Designing a minibinder against the methyltransferase RlmB

A tryptophan on an accessible strand was the most distinctive residue of this site, with arginines in the loop and helix nearby. The target was 23S rRNA (guanosine-2'-O-)-methyltransferase RlmB, or possibly one domain of it, and the binder was a 79-residue miniprotein. Every structure and every effect on binding described here came from computation, not from experiment.

Target sequence: MSGDRSGARIRTRSPRELRRDRRPRGHSCWDHLYAAPLWPLHGANLGTLLRTCDAVGACLTVPRFPWVPEALARGNTLRRQPCVHWTGDPLGWLTRQRERGAHILGVELAEEATRLADLTPARNPTVIVLGHEQTGIPPEALDLLDEAVEIPMVGTGASLNVAVAGSLVLYKKAGLL

Starting binder sequence: MFLDIAVRPDPETGKKIVTWEIYDEKNREVARGFLFEDGRVEVDLIDIDLETLKEKLREFAKEFFGNEEYFREILEKIS

In the starting model, the binder's first strand ran alongside the target's, with binder Leu3, Ile5 and Val7 making backbone hydrogen bonds to target Gly88, Trp86 and Val84. Each candidate was made from the running best, initially this design, and compared with it.

The first candidate changed aspartate 4 to phenylalanine. On the binder's first strand, Asp4 had hydrogen-bonded to target Thr87, rested against it, and formed a salt bridge with target Arg96. Should the binder carry this replacement, the prediction ran, its affinity would fall sharply. No reliable bound arrangement emerged, plausibly because a bulky nonpolar ring could supply neither polar interaction.

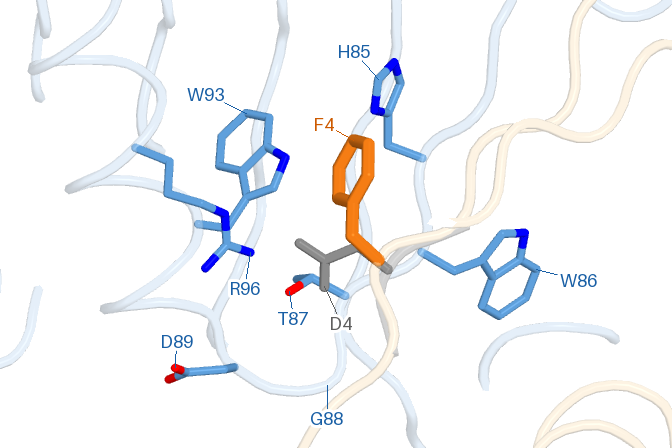
Aspartate 4 to phenylalanine, overlaid on the earlier pose, with the old side chain gray, the new one orange, and target residues including Thr87 and Arg96 blue. Each close-up shows one of several predicted models, with close polar atoms joined by dashes; a bond that most other predictions lack is treated as absent in the text.

The second candidate combined phenylalanine 2 to tryptophan, aspartate 4 to alanine, alanine 6 to serine and glutamate 63 to arginine. Flanking Asp4, binder Phe2 and Ala6 had touched target Asp89 and His85, while Glu63, in the binder's first helix, had paired with target Arg64. Provided these replacements were present, the binder's hold was expected to loosen greatly. The complex could not be modelled with confidence. Removing two salt bridges was a likely cause, though no single replacement could be blamed.

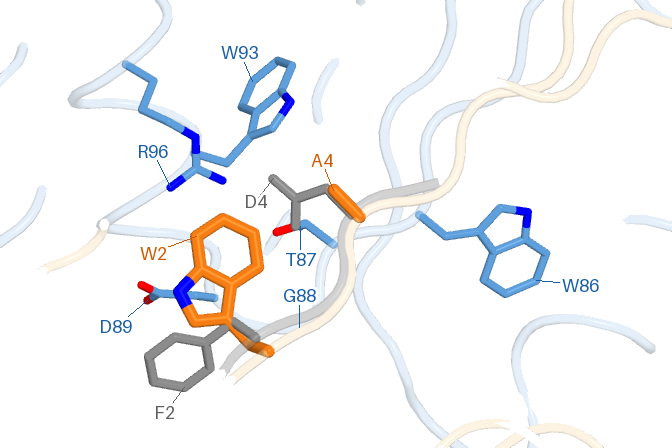
Aspartate 4 to alanine and phenylalanine 2 to tryptophan, overlaid on the earlier pose near target Thr87, Asp89 and Arg96.

Next came isoleucine 5 to glutamine, alanine 6 to valine, tyrosine 23 to alanine and glutamate 63 to glutamine. The old residues had met target Trp86, His85, Arg96 and Arg64, respectively, and Tyr23, on the binder's second strand, had also hydrogen-bonded to target Arg100. Binding was computed for this set, which hurt it badly. The binder's placement became uncertain, perhaps because nonpolar packing and polar links were removed together.

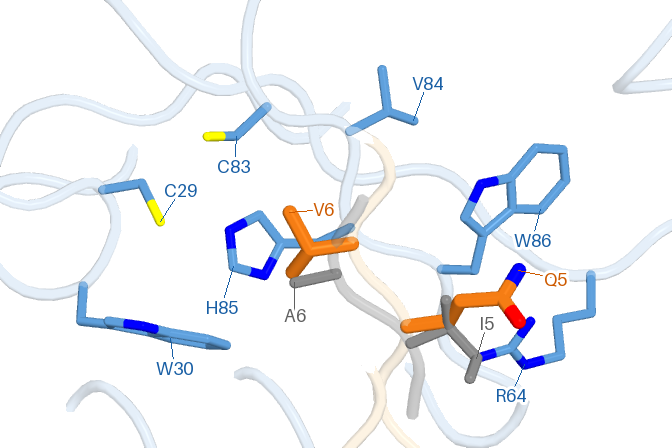
Isoleucine 5 to glutamine and alanine 6 to valine, beside target Val84, His85 and Trp86.

The fourth candidate joined leucine 3 to phenylalanine, valine 7 to alanine, asparagine 27 to leucine and phenylalanine 64 to arginine. Binder Leu3 and Val7 had shared in the strand pairing, while its loop residues Asn27 and Phe64 had contacted target Arg96 and Arg64. Following these replacements, the target was predicted to be bound far worse than by the running best. No trustworthy complex was found, so repulsion between the new arginine and target Arg64 remained only one possibility.

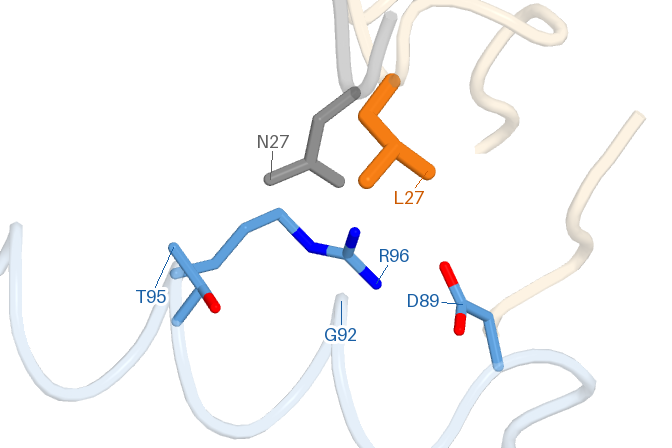
Asparagine 27 to leucine, overlaid on the earlier pose near target Thr95 and Arg96.

The fifth candidate carried aspartate 4 to glutamate, valine 7 to arginine, arginine 8 to proline and phenylalanine 60 to valine. Binder Asp4 had engaged target Thr87 and Arg96, Val7 target Val84, and Arg8 target Cys83, while helical Phe60 had no lasting partner. Should the binder carry all four, its predicted affinity would drop steeply. The model gave no dependable placement. Proline lacks a backbone amide hydrogen and may have distorted the strand, but its effect was not isolated.

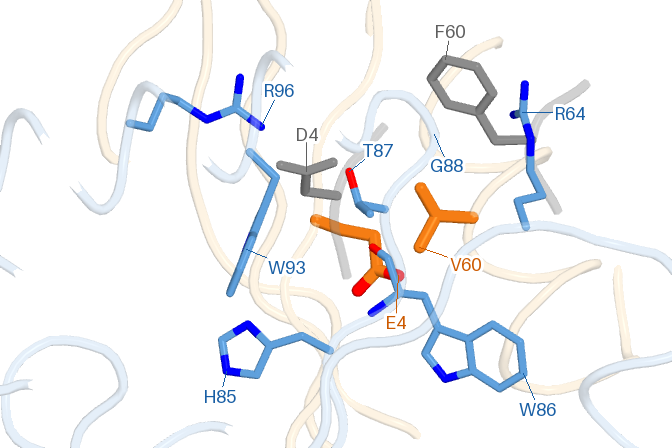
Aspartate 4 to glutamate and phenylalanine 60 to valine, overlaid on the earlier pose with target Arg64, Thr87 and Arg96.

The sixth candidate changed phenylalanine 65 to proline, in the loop after the binder's first helix, where the old ring had made no consistent target contact. Provided the proline was present, the binder's hold was predicted to tighten, and this became the running best. Pro65 lay against target Pro66, and binder Arg8, Phe64 and Asn67 gained contacts with target Trp30, Thr87 and Trp86, respectively. Proline restricts the backbone, so it may have settled the loop into a shape that suited the target.

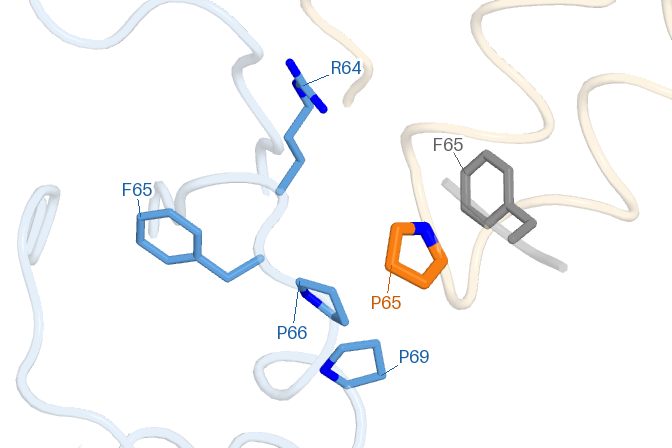
Phenylalanine 65 to proline, beside target Arg64, Pro66 and Pro69.

The seventh candidate changed arginine 8 to lysine, at a first-strand position that had touched target Trp30 and Cys83. Binding was evaluated for this replacement, which helped in the prediction, and it was carried forward. Lys8 kept target Cys83 and met target Cys29 in place of Trp30. Since the charge was unchanged, the slimmer tip of lysine may simply have fitted better.

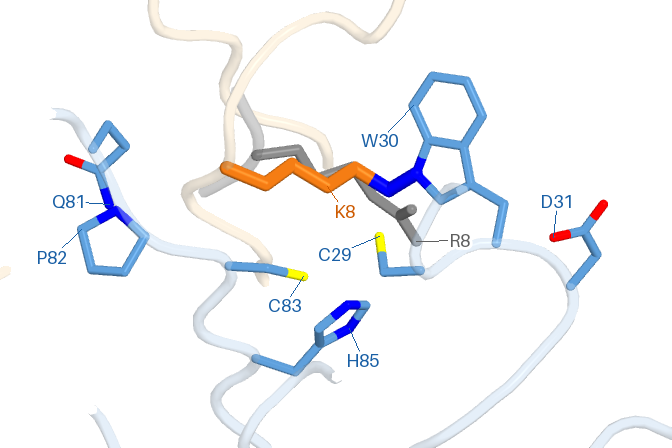
Arginine 8 to lysine, among target Cys29, Trp30 and Cys83.

The eighth candidate changed leucine 3 to glutamine. Binder Leu3 had bonded to target Gly88 through its backbone. Following this replacement, the target was expected to be bound worse than by the running best. The backbone bond survived, but binder Asn67 lost touch with target Trp86, suggesting that a polar side chain here disturbed packing elsewhere.

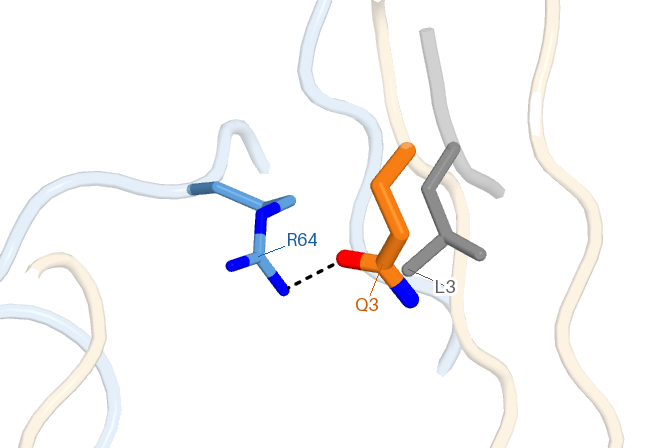
Leucine 3 to glutamine, shown with target Arg64.

The ninth candidate changed aspartate 4 to asparagine, at the binder position linked to target Thr87 and Arg96. Should the binder carry this amide, its computed affinity would fall a long way. No convincing bound structure resulted. Asparagine has nearly the shape of aspartate but no charge, which pointed to the salt bridge as the important loss.

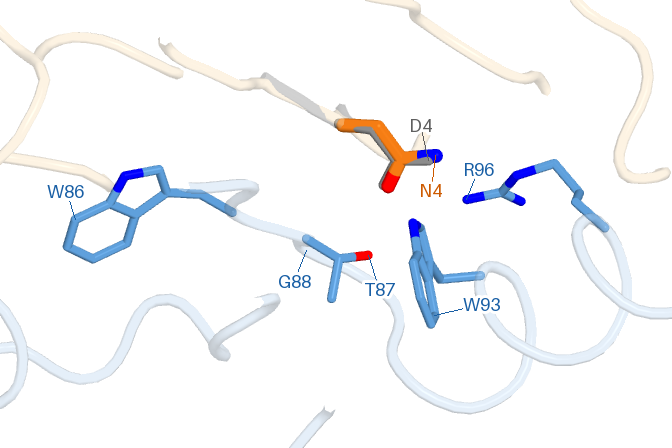
Aspartate 4 to asparagine, overlaid on the earlier pose beside target Thr87, Trp93 and Arg96.

The tenth candidate changed leucine 3 to serine, again where the binder's backbone met target Gly88. Provided serine was present, the modelled hold loosened. Ser3 kept that bond, and both it and binder Asn67 gained hydrogen bonds to target Arg64. However, binder Glu63 lost a backbone hydrogen bond to that arginine, and binder Phe64 left target Trp86 and Thr87. The new polar contacts apparently did not repay the lost packing.

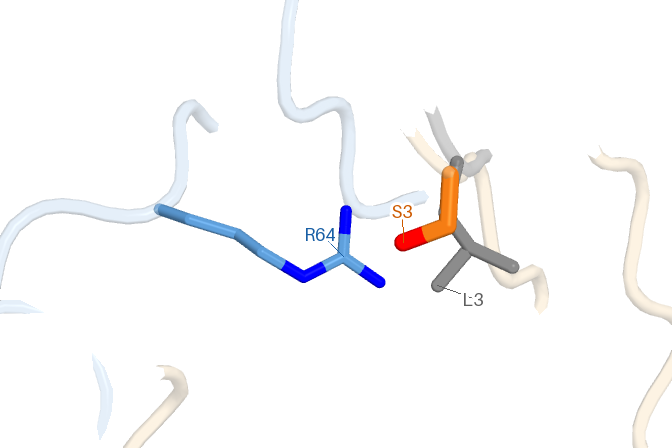
Leucine 3 to serine, shown with target Arg64.

The eleventh candidate combined leucine 3 to glycine, phenylalanine 34 to valine, phenylalanine 64 to tyrosine and asparagine 67 to leucine. In the binder, Leu3 had bonded to target Gly88, and third-strand Phe34 had no regular target contact. Binder Phe64 had touched target Arg64, Trp86 and Thr87, and Asn67, in the second helix, had touched that same tryptophan. Binding was evaluated for the combination, which was predicted to help, and it became the running best.

Binder Tyr64 and Leu67 both lay against target Trp86, Tyr64 retained target Arg64, and binder Pro65 added target Arg64 and Pro69. Binder Gly3 only grazed the target, and some contacts disappeared, including the packing of binder Ile5 against the tryptophan. Leucine may have suited the indole ring better than asparagine, and glycine may have made room, but the credit belonged to the group.

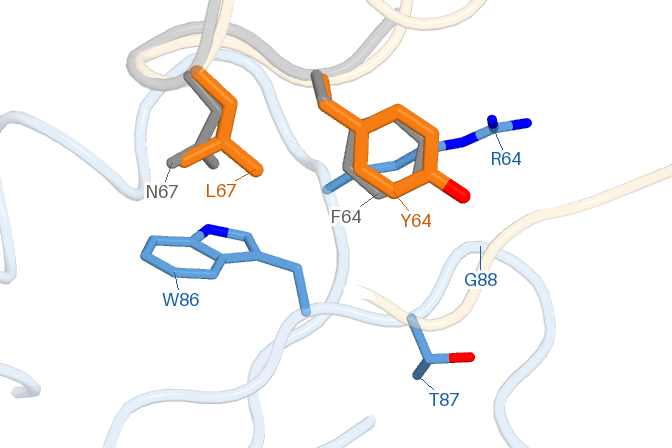
Phenylalanine 64 to tyrosine and asparagine 67 to leucine, around target Arg64, Trp86 and Thr87.

The twelfth candidate changed leucine 67 to phenylalanine, where the binder had leaned on target Trp86. Following this replacement, the target was predicted to be bound less well than by the running best. Phe67 still reached the tryptophan, but binder Tyr64 no longer did, and binder Pro65 lost target Arg64 and Pro69. The larger ring probably crowded the neighbouring loop.

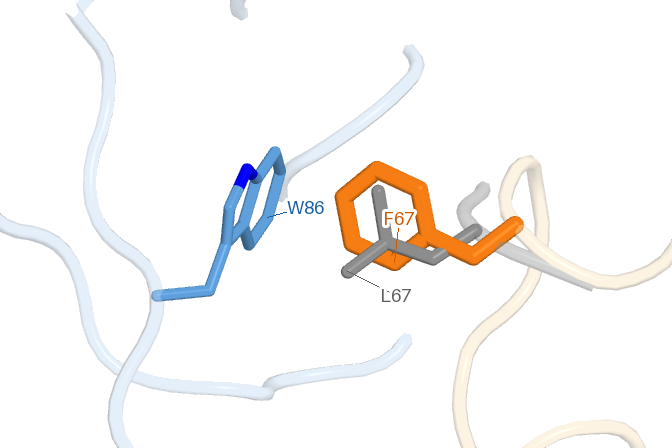
Leucine 67 to phenylalanine, beside target Trp86.

The thirteenth candidate changed aspartate 4 to methionine. Binder Asp4 had by then been touching target Trp93 as well as bonding to target Thr87 and Arg96. Should the binder carry methionine, its affinity was expected to fall heavily. Met4 rested against target Trp93 and Arg96 but made neither the hydrogen bond nor the salt bridge, and nonpolar contact seemed a poor substitute.

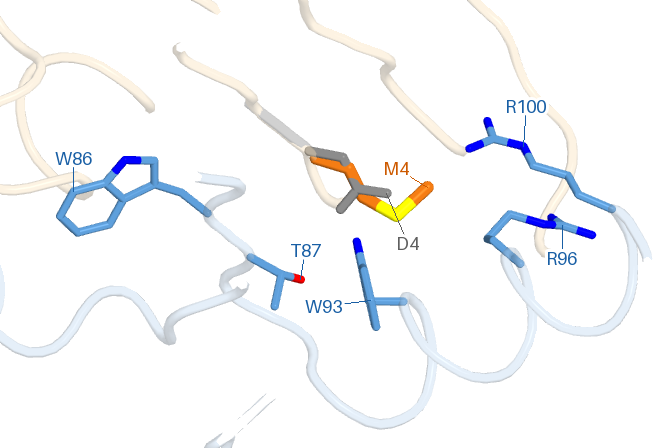
Aspartate 4 to methionine, among target Thr87, Trp93 and Arg96.

The fourteenth candidate changed glycine 66 to leucine, at a binder loop position that had only brushed target Pro69. Provided leucine was present, the hold was predicted to loosen. Leu66 reached target Pro69 and Trp86, but binder Pro65 lost its contacts with target Arg64, Pro66 and Pro69. Glycine may have allowed a turn that kept the proline seated.

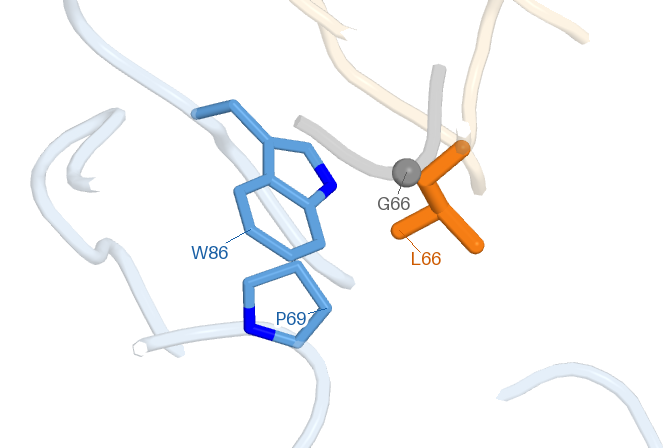
Glycine 66 to leucine, near target Pro69 and Trp86.

The fifteenth candidate changed tyrosine 64 to phenylalanine, where the binder's loop had touched target Arg64 and Trp86. Binding was computed for this replacement, which neither helped nor hurt appreciably, so tyrosine stayed. Phe64 kept both partners and added target Thr87. The ring therefore seemed to matter more than the hydroxyl, which probably had not driven the eleventh candidate's gain.

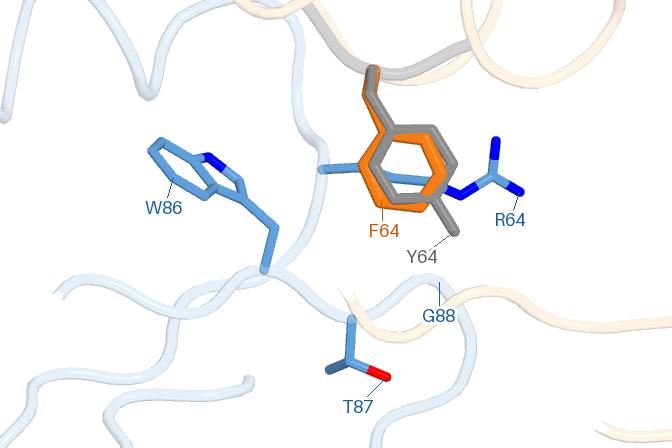
Tyrosine 64 to phenylalanine, beside target Arg64, Trp86 and Thr87.

The best design overall was the eleventh candidate, predicted to bind far better than the start through a confidently modelled interface. It carried leucine 3 to glycine, arginine 8 to lysine, phenylalanine 34 to valine, phenylalanine 64 to tyrosine, phenylalanine 65 to proline and asparagine 67 to leucine.

Final binder sequence: MFGDIAVKPDPETGKKIVTWEIYDEKNREVARGVLFEDGRVEVDLIDIDLETLKEKLREFAKEYPGLEEYFREILEKIS

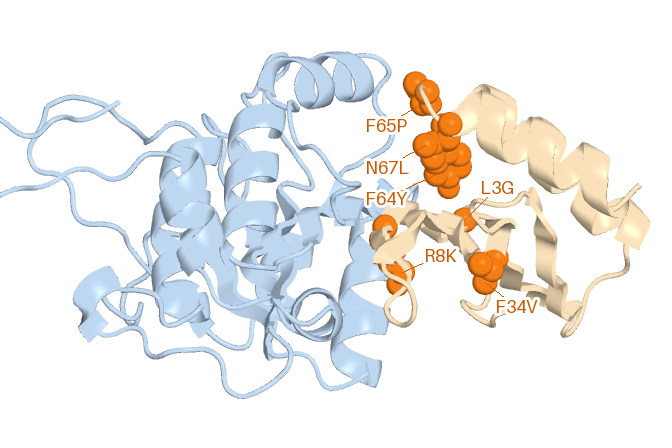
The whole final complex, with the target pale blue, the binder pale orange and side chains that differ from the start as orange spheres.

The predictions favored a binder strand paired through Ile5 and Val7 with target Trp86 and Val84, with lysine at position 8 beside target Cys83. Most clearly, they favored aspartate at binder position 4, facing target Thr87 and Arg96. Binder Glu21, Tyr23, Asn27 and Glu63 also gave the target's arginines acidic or hydrogen-bonding partners, although none was tested alone. Around target Trp86 and the nearby loop, the favored binder had an aromatic ring at 64, proline at 65, glycine at 66 and leucine rather than phenylalanine at 67. The predictions argued against uncharged residues at position 4, polar side chains at position 3, and added bulk that displaced the binder's loop.